Engineer: The target is a STAS domain-containing protein from Larsenimonas, possibly a single domain of it: MAESLFSRDGIELTAGDGRLCIAGAPDFDHAADLRNEGVEYLKTLEQGSRLTLDAEGVTNASSATLSVLLEWLRTANAASLEVAGVMLSPTLRGLATVTALDEVFDSV

The starting nanobody, numbered sequentially along the chain, is: QVQLVESGGGLVQAGGSLRLSCAASRSISGLVSMGWYRQAPGKQRELVADIILGDILDYADSVKGRFTIARDNAKNTAYLQMNSLKPEDTAVYYCNALILTKKLPELWGQGTQVTVSS

Co-folded model of the target and the binder:
């Protein structure tokens, strides 16, 4: 069962069943809270747990979301989690491509 | 192998300023981000500021408006300008770089102590 970790300004962060899902239109006013809440969830997972980072619900070209995803990836790697994938909305994938972060997210 | 070397820490009065430097021993191929984390006694390490691929700047809420991160690519160096320092900023500050190779390895500096007295 997924739990809400953050729900503010139309932005939702939910976690459960090996998924950490973000939706809405985050900006940098939201980044620190999203980052910290996700990191705290990741720290509760046992070593070797599978993880999917799902940002398909993000509707804007959100640099804040890309930054948050990157921090979650480094946290997951440090905790020896098995990242199964990073899912981006079409708008986020466009931004990831022009900033060259697509290679980072696709390399997991 | 690339090494990160921090400098610029020290003791300063509240309201003062410090500038931290993090020099990479050589140009970093595949650099994804370069930034600063800090850890106060009894606390978890936290993000302070990050430059992601040169285009995206991210700051902790607690330092917005007071700290500025910048990078000099020619010198392979990141700088953290810390203004209006508060006792709550007291911590060991660590430079970090994230690199695009297999498994996204991180490089960490040794840390530099920043102490802000009231």
């Amino acid at each position: 069962m997924a739990e809400s970790l953050f729900s503010r300004d139309g932005i939702e962060l939910t976690a459960g069943d090996g998924r950490l899902c973000i939706a809405g239109a985050p900006d940098f006013d939201h980044a620190a809270d999203l980052r910290n809440e996700g990191v705290e969830y990741l720290k509760t997972l046992e070593q070797g747990s599978r993880l999917t980072l799902d940002a398909e619900g993000v509707t804007n070209a959100s640099s804040a979301t890309l930054s948050v995803l990157l921090e979650w990836l480094r946290t997951a790697n440090a905790a020896s989690l098995e990242v199964a994938g990073v899912m981006l909305s079409p708008t986020l994938r466009g931004l990831a491509t022009v900033t060259a972060l697509d290679e980072v997210f696709d390399s997991v | 192998q690339v090494q990160l070397v921090e400098s610029g820490g020290g003791l300063v009065q509240a309201g003062g300023s410090l500038r931290l430097s993090c020099a990479a021993s050589r140009s970093i191929s595949g650099l994804v981000s370069m930034g600063w984390y800090r850890q106060a006694p009894g606390k978890q390490r936290e993000l302070v500021a990050d430059i992601i691929l040169g285009d995206i700047l991210d700051y902790a809420d607690s330092v917005k408006g007071r700290f500025t991160i910048a990078r000099d690519n020619a010198k392979n160096t990141a700088y953290l300008q810390m203004n209006s320092l508060k006792p709550e900023d007291t911590a060991v500050y660590y430079c970090n770089a994230l690199i695009l190779t297999k498994k996204l390895p991180e490089l960490w500096g040794q840390g530099t102590q920043v102490t802000v007295s009231s």

Analyst: All the structures are computed, so every effect on binding is a prediction rather than a measurement.

Engineer: The first mutant is L57->I + N96->E. Binder L57 in CDR2 grazes target F28, and N96 in CDR3 hydrogen-bonds to target R74. What happens?

Analyst: Computed binding goes down sharply, and the complex has no reliable arrangement. Glutamate might seem to suit arginine, but binder D50 and E106 already pair with R74, so another acid may crowd them.

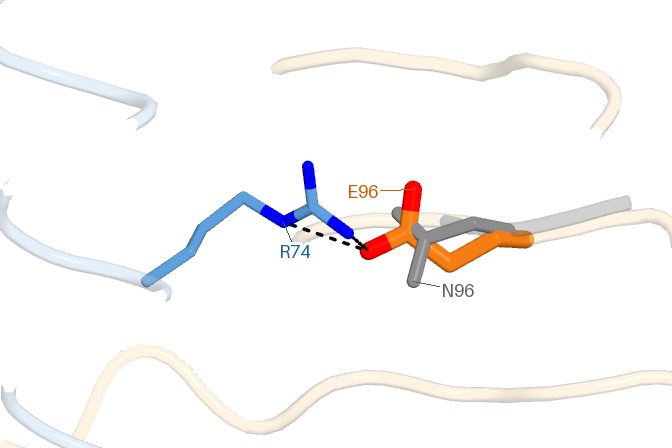
N96->E near target R74, with the old side chain gray, the new one orange and the target blue. Dashes in these pictures mark polar contacts in a single prediction; some don't hold up in repeat predictions, and the text doesn't count them.

Engineer: What about D58->Y + L104->D? In CDR2, D58 forms a salt bridge with target R35, hydrogen-bonds to S67 and lies against F28. In CDR3, L104 rests on target V104.

Analyst: Computed binding goes far down, leaving the placement uncertain. Tyrosine cannot form that salt bridge, and aspartate puts a charge where a hydrophobic contact was. Either could be responsible.

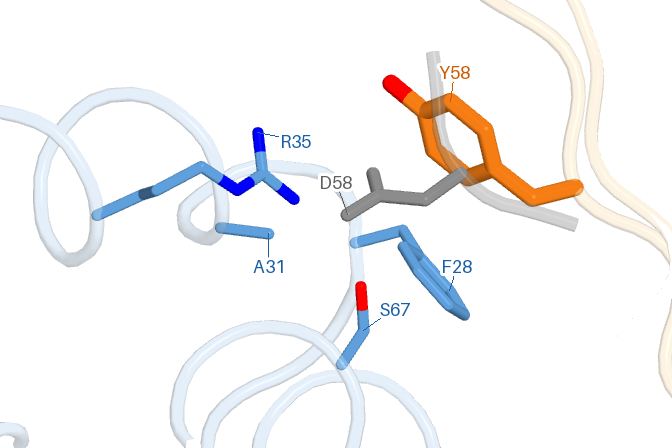
D58->Y with target F28, A31, R35 and S67.

Engineer: Next is V32->L + D50->Y + K103->Y. V32 in CDR1 sits against target L70 and V104, D50 in CDR2 pairs with target R74, and K103 in CDR3 brushes target N77.

Analyst: Again computed binding goes down steeply, with no dependable model of the contacts. Leucine and tyrosine may be too bulky at 32 and 50, though the effects cannot be separated.

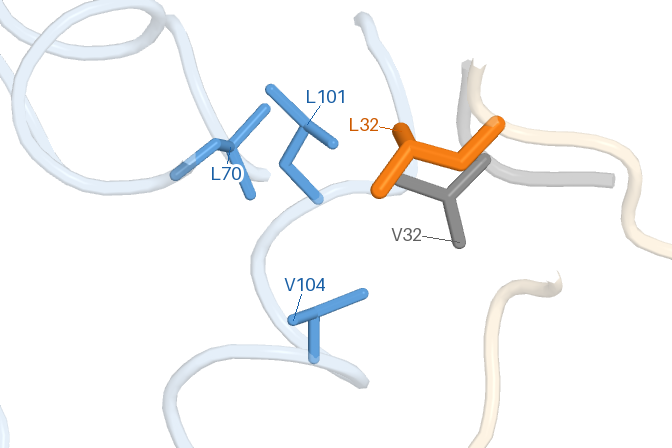
V32->L with target L70, L101 and V104.

Engineer: And D50->G + L57->F? The old residues supply that salt bridge to target R74 and the light touch on F28.

Analyst: Computed binding stays about level. G50 makes no lasting contact, and F57 still only grazes F28. Binder S33 and N96 also lose their hydrogen bonds to R74, and L98 its packing there. The D50 salt bridge therefore looks dispensable, at least alongside F57. The starting design remains the parent sequence.

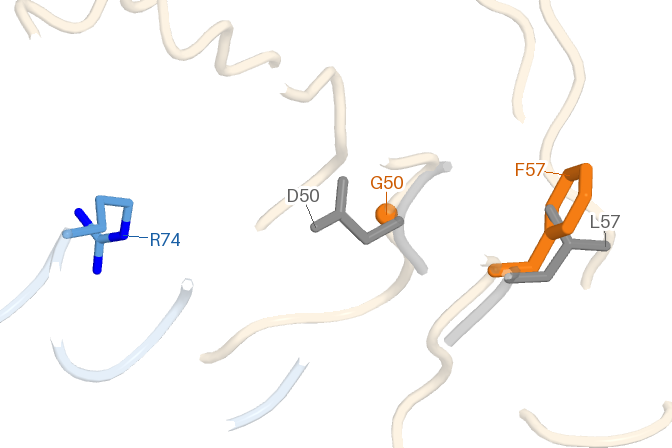
D50->G + L57->F, shown with target R74.

Engineer: How does I56->G + L100->Y fare? I56 in CDR2 leans on target S63, and L100 in CDR3 on target E103 and V104.

Analyst: Computed binding goes down a long way, and the docking becomes unclear. Glycine removes a packing side chain and may loosen CDR2, while tyrosine may not fit the leucine's space.

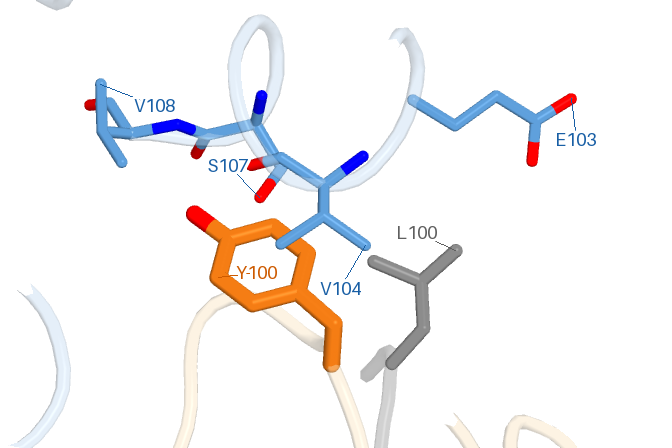
L100->Y overlaid on the parent's pose, with target E103, V104 and S107.

Engineer: Consider S33->A + D58->F. S33 in CDR1 hydrogen-bonds to target R74, and D58 engages target F28, R35 and S67.

Analyst: Computed binding goes down heavily, with no trustworthy pose. Both substitutions remove polar groups, but the D50->G mutant tolerates losing the S33 hydrogen bond, so I suspect position 58 more.

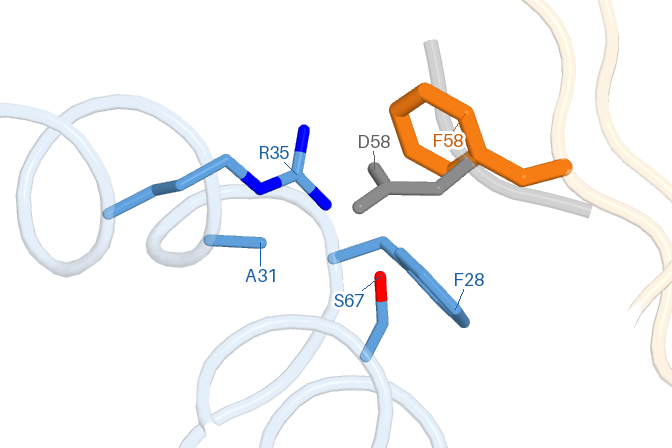
D58->F with target F28, A31, R35 and S67.

Engineer: Then S33->Q + L53->Q + L57->Y? S33 bonds to target R74, L53 in CDR2 covers target A100 and L101, and L57 skims target F28.

Analyst: It goes far down in computed binding, and its position is unresolved. Position 57 has already accepted an aromatic ring, so the glutamines are likelier causes, perhaps through crowding at 33 or poorer packing at 53.

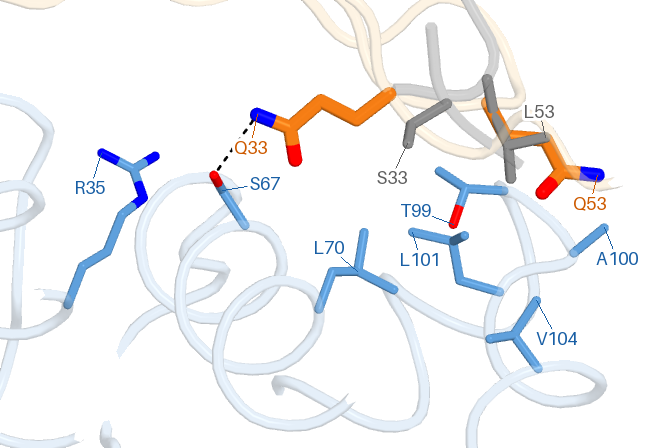
L53->Q + S33->Q with target residues including L70, A100 and L101.

Engineer: What of S33->N + I52->Y + L53->F? Besides S33 at target R74 and L53 at A100 and L101, this changes I52 in CDR2, which nestles against target S67, L70 and L101.

Analyst: Computed binding goes down, clearly though less drastically, and the pose is again uncertain. Neighboring rings may be too much for a surface fitted by aliphatic side chains, and N33 could contribute too.

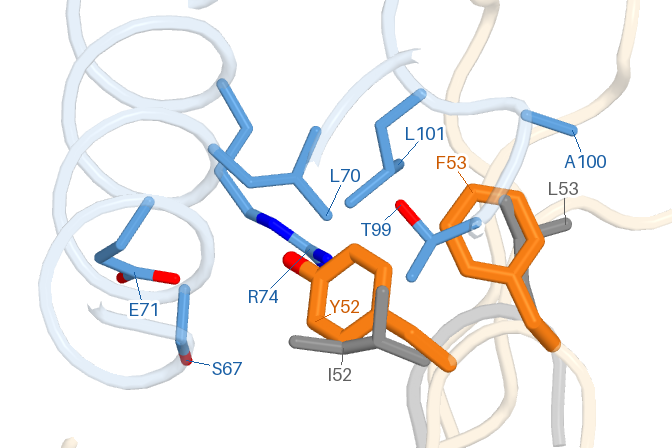
I52->Y + L53->F overlaid on the parent's pose, with target S67, L70, A100 and L101.

Engineer: Now D58->I + N96->Q, replacing a partner of target R35 and S67 and a partner of target R74.

Analyst: Computed binding goes down sharply, with no settled complex. Isoleucine offers neither charge nor hydrogen bonding. Glutamine keeps the amide, but its extra length may fit poorly.

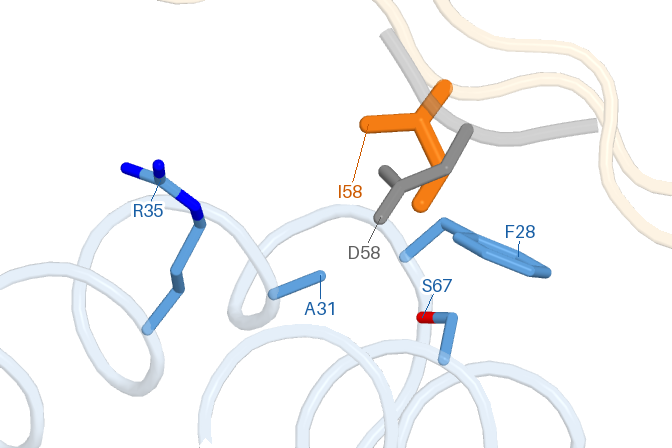
D58->I with target F28, A31, R35 and S67.

Engineer: How about I52->L + L53->P + D58->N? These CDR2 residues cover target L70, A100 and L101 and reach R35 and S67.

Analyst: Here computed binding goes far down, and no placement is convincing. Asparagine keeps aspartate's shape without its charge, leucine shifts the branch point, and proline restricts the backbone. Any of these could disturb the loop's fit.

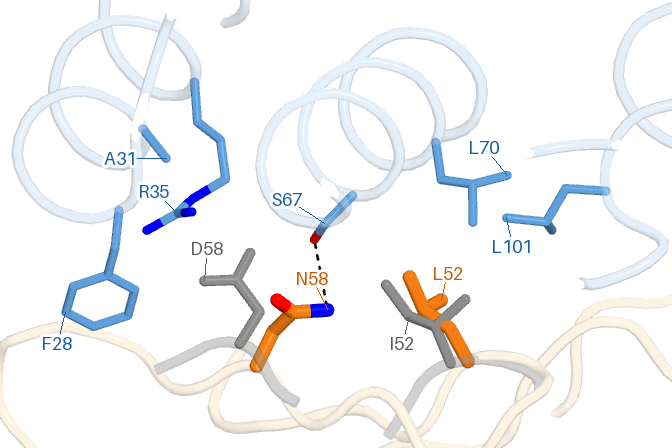
D58->N + I52->L with target F28, R35, S67, L70 and L101.

Engineer: Next comes L53->R + I99->V. L53 lies on target A100 and L101, while I99 in CDR3 has no persistent contact.

Analyst: Computed binding goes up strongly, making this the parent sequence. R53 keeps the packing on A100 and L101, hydrogen-bonds to the A100 backbone and forms a salt bridge with target E103. V99 stays out of contact, and binder L98 leaves target L70. Arginine probably drives the gain, since its long stem can pack like leucine while its charged tip reaches polar partners.

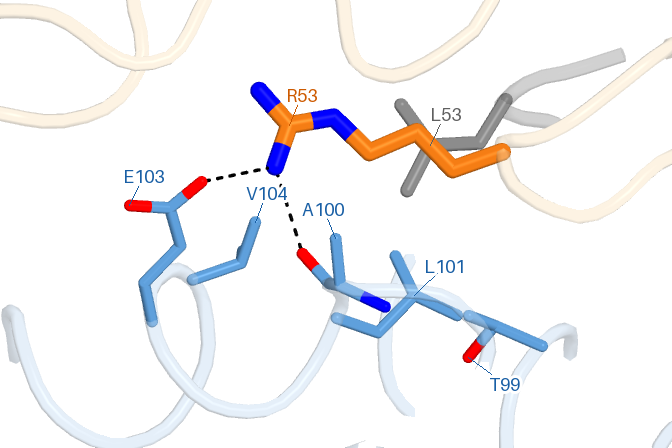
L53->R with target T99, A100, L101, E103 and V104.

Engineer: On that background, what does D55->G + L57->M + T101->V do? L57 brushes target F28; D55 in CDR2 and T101 in CDR3 have no stable contacts.

Analyst: Computed binding goes up, and all three substitutions join the parent sequence. M57 still only brushes F28, and G55 and V101 gain no steady partner, so contacts don't explain it. An effect on loop shape is possible.

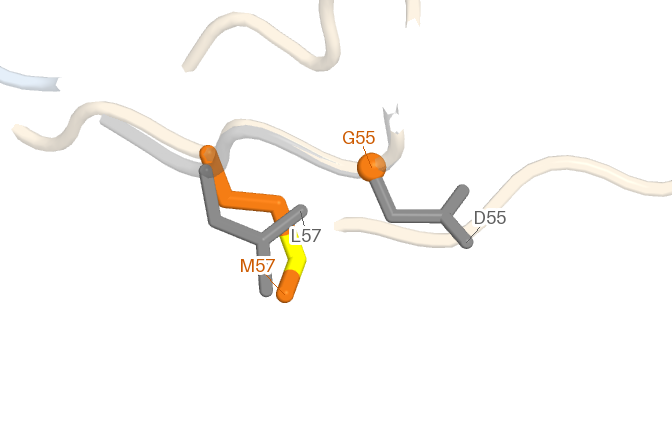
L57->M + D55->G, with no target residue close enough to draw.

Engineer: And V99->I + E106->D? V99 has no regular target contact, while E106 in CDR3 lies against target R74 and forms a salt bridge with it.

Analyst: Computed binding is essentially unchanged, so the parent sequence stays. I99 finds no partner, and the shorter D106 only just reaches R74. This salt bridge also appears expendable, unless I99 offsets its loss.

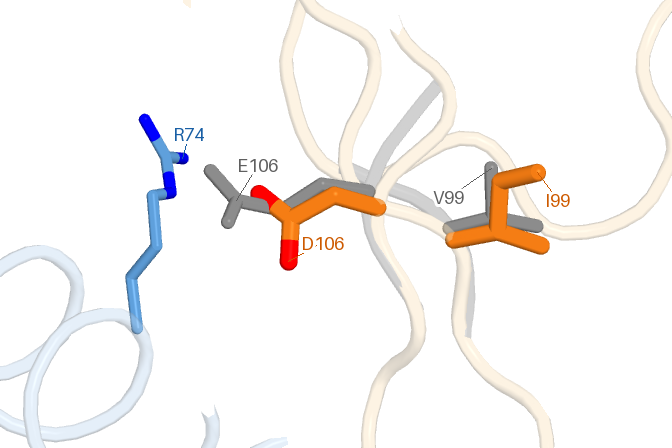
E106->D + V99->I, shown with target R74.

Engineer: What about V99->I + P105->E? Neither CDR3 residue holds a contact with the target.

Analyst: Computed binding goes up, giving a new parent sequence. Neither new residue makes steady contact. Binder L100 gains packing on target S107, while I56 leaves target T99 and K103 loses a backbone hydrogen bond to target N77. Since V99->I brings no net gain in the previous mutant, P105->E is the likelier cause, perhaps by letting CDR3 settle differently.

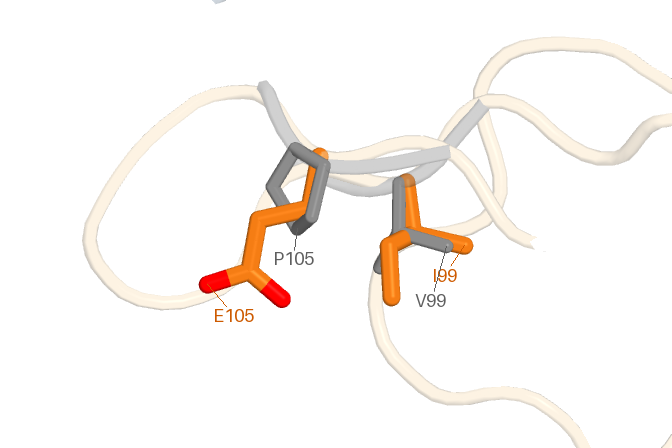
V99->I + P105->E, with no target residue near enough to show.

Engineer: Take L100->R + L104->N. L100 now rests on target E103, V104 and S107, and L104 on target L73 and V104.

Analyst: Computed binding goes down. R100 makes no lasting contact, even with E103, and N104 only grazes target N77 and A78. Binder S33 and D50 release target R74, and Y37 loses packing on target E71. In exchange, binder N96, L98 and V101 gain contacts with target R74, L70 and L73, respectively. These apparently cannot replace the leucines' hydrophobic packing.

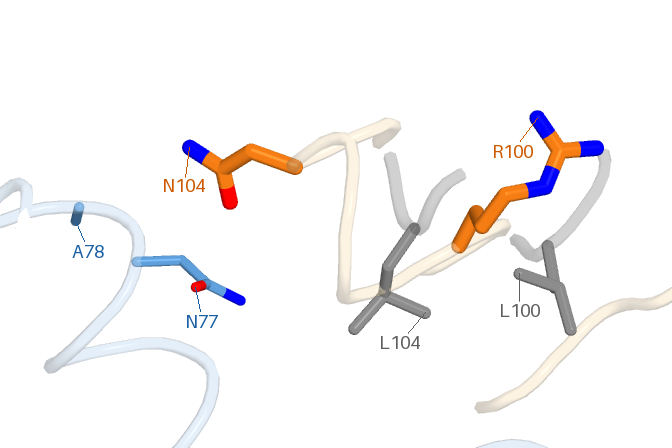
L104->N + L100->R with target N77 and A78, the old binder overlaid on the new pose.

Engineer: How does V32->E + D58->E + L98->G do? V32 touches target L70 and V104, D58 meets target F28, R35 and S67, and L98 in CDR3 flanks target R74.

Analyst: Computed binding goes down steeply, without a reliable pose. E32 would bring charge into a hydrophobic patch, G98 removes packing, and E58 may be too long despite keeping the charge.

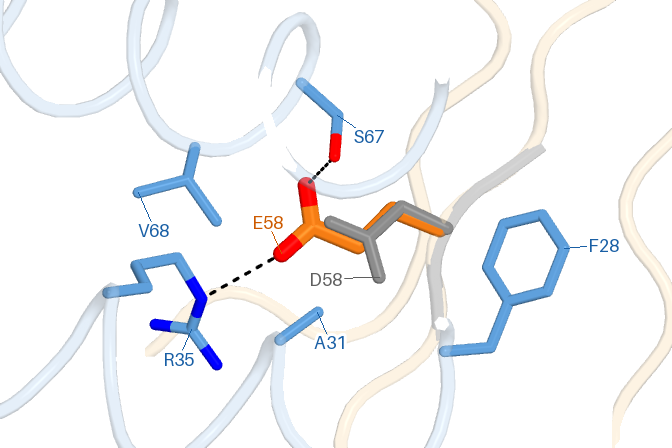
D58->E with target F28, A31, R35, S67 and V68.

Engineer: Then G54->D + D58->T + L98->M? G54 in CDR2 skims target T99, D58 bonds to target R35 and S67, and L98 lies along target R74.

Analyst: Computed binding goes down, though a pose remains. D54 has no steady contact, and T58 only brushes F28, R35 and S67. M98 packs against both R74 and target L70. Binder Y37 gains packing on R74 and Y59 a backbone hydrogen bond to R35, while S33 and D50 let go of R74. Losing D58's polar bonds is a plausible cause, consistent with every other replacement there.

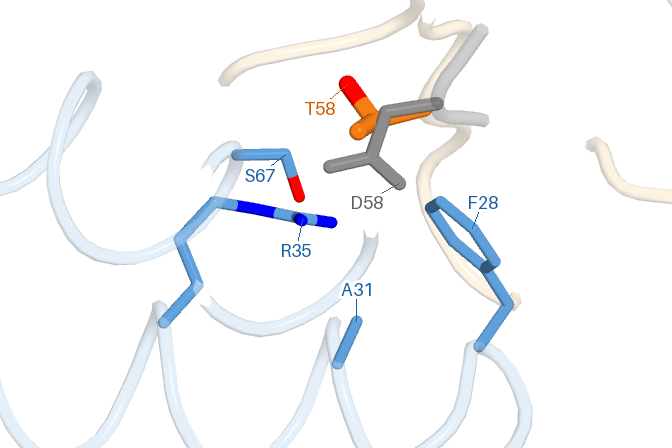
D58->T with target F28, A31, R35 and S67.

Engineer: What happens with S33->W + L98->W + L100->R? S33 and L98 meet target R74, and L100 covers target E103, V104 and S107.

Analyst: Computed binding goes far down, and the arrangement is unclear. The tryptophans probably overfill the space around R74, and arginine may again be a poor stand-in for L100.

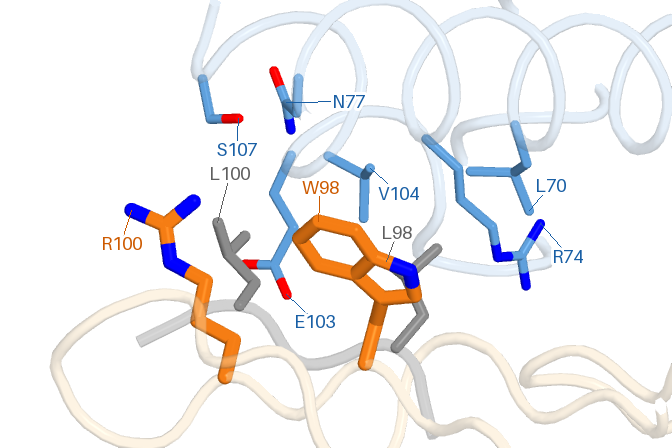
L100->R + L98->W overlaid on the parent's pose, with target L70, R74, E103 and V104.

Engineer: And V32->I + I56->R + N96->F? V32 sits on target L70 and V104, I56 on target S63, and N96 now only grazes target R74.

Analyst: Computed binding goes down sharply, with no dependable placement. Each new side chain is larger, and R56 adds charge, so crowding is plausible, but no single cause stands out.

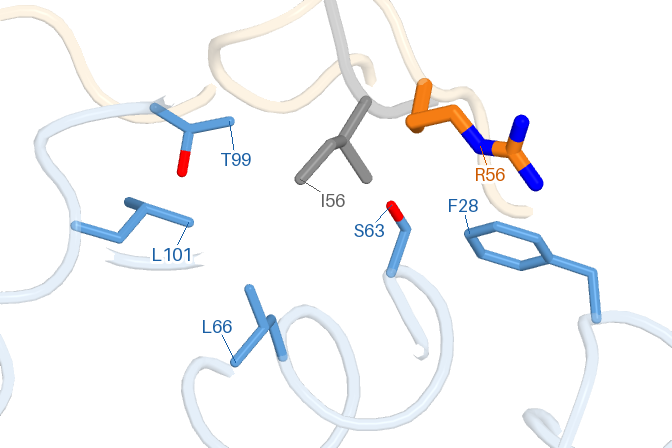
I56->R with target F28, S63, L66, T99 and L101.

Engineer: Which design is best overall?

Analyst: It carries L53->R + D55->G + L57->M + T101->V + P105->E, with I99 restored. Its computed binding is far above the start, and its interface is confidently modeled. The sequence is: QVQLVESGGGLVQAGGSLRLSCAASRSISGLVSMGWYRQAPGKQRELVADIIRGGIMDYADSVKGRFTIARDNAKNTAYLQMNSLKPEDTAVYYCNALILVKKLEELWGQGTQVTVSS

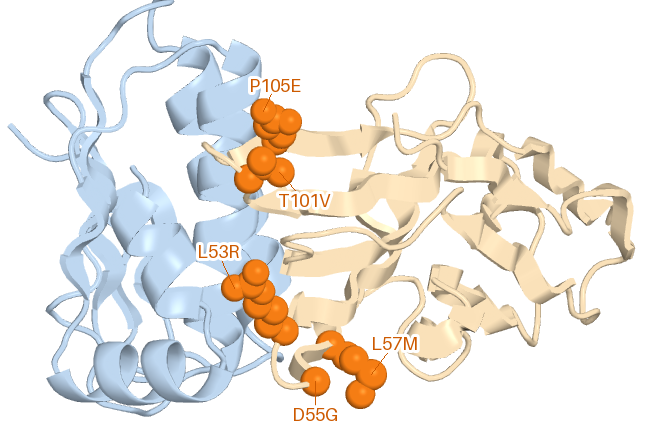
The final complex, with the target pale blue, the binder pale orange and side chains that differ from the start as orange spheres.

Engineer: What does this target want from a binder?

Analyst: The predictions favor aliphatic side chains over target L70, L73, L101 and V104, supplied by binder V32, I52, L100 and L104. They favor arginine at binder 53, packing there while reaching the target's A100 backbone and E103, and aspartate at 58 for target R35 and S67. Binder I56 covers target S63, and framework Y37, Q44, L47 and K64 add contacts with target E71, K43, R35 and F28, though those framework positions are untested.

Binder S33, D50, L98 and E106 surround target R74, where room seems to matter more than any single salt bridge. The predictions argue against bulkier residues at 32, 33, 52 and 96, polar replacements for L100 and L104, and giving up D58. Because the substitutions come in groups, these preferences remain inferences.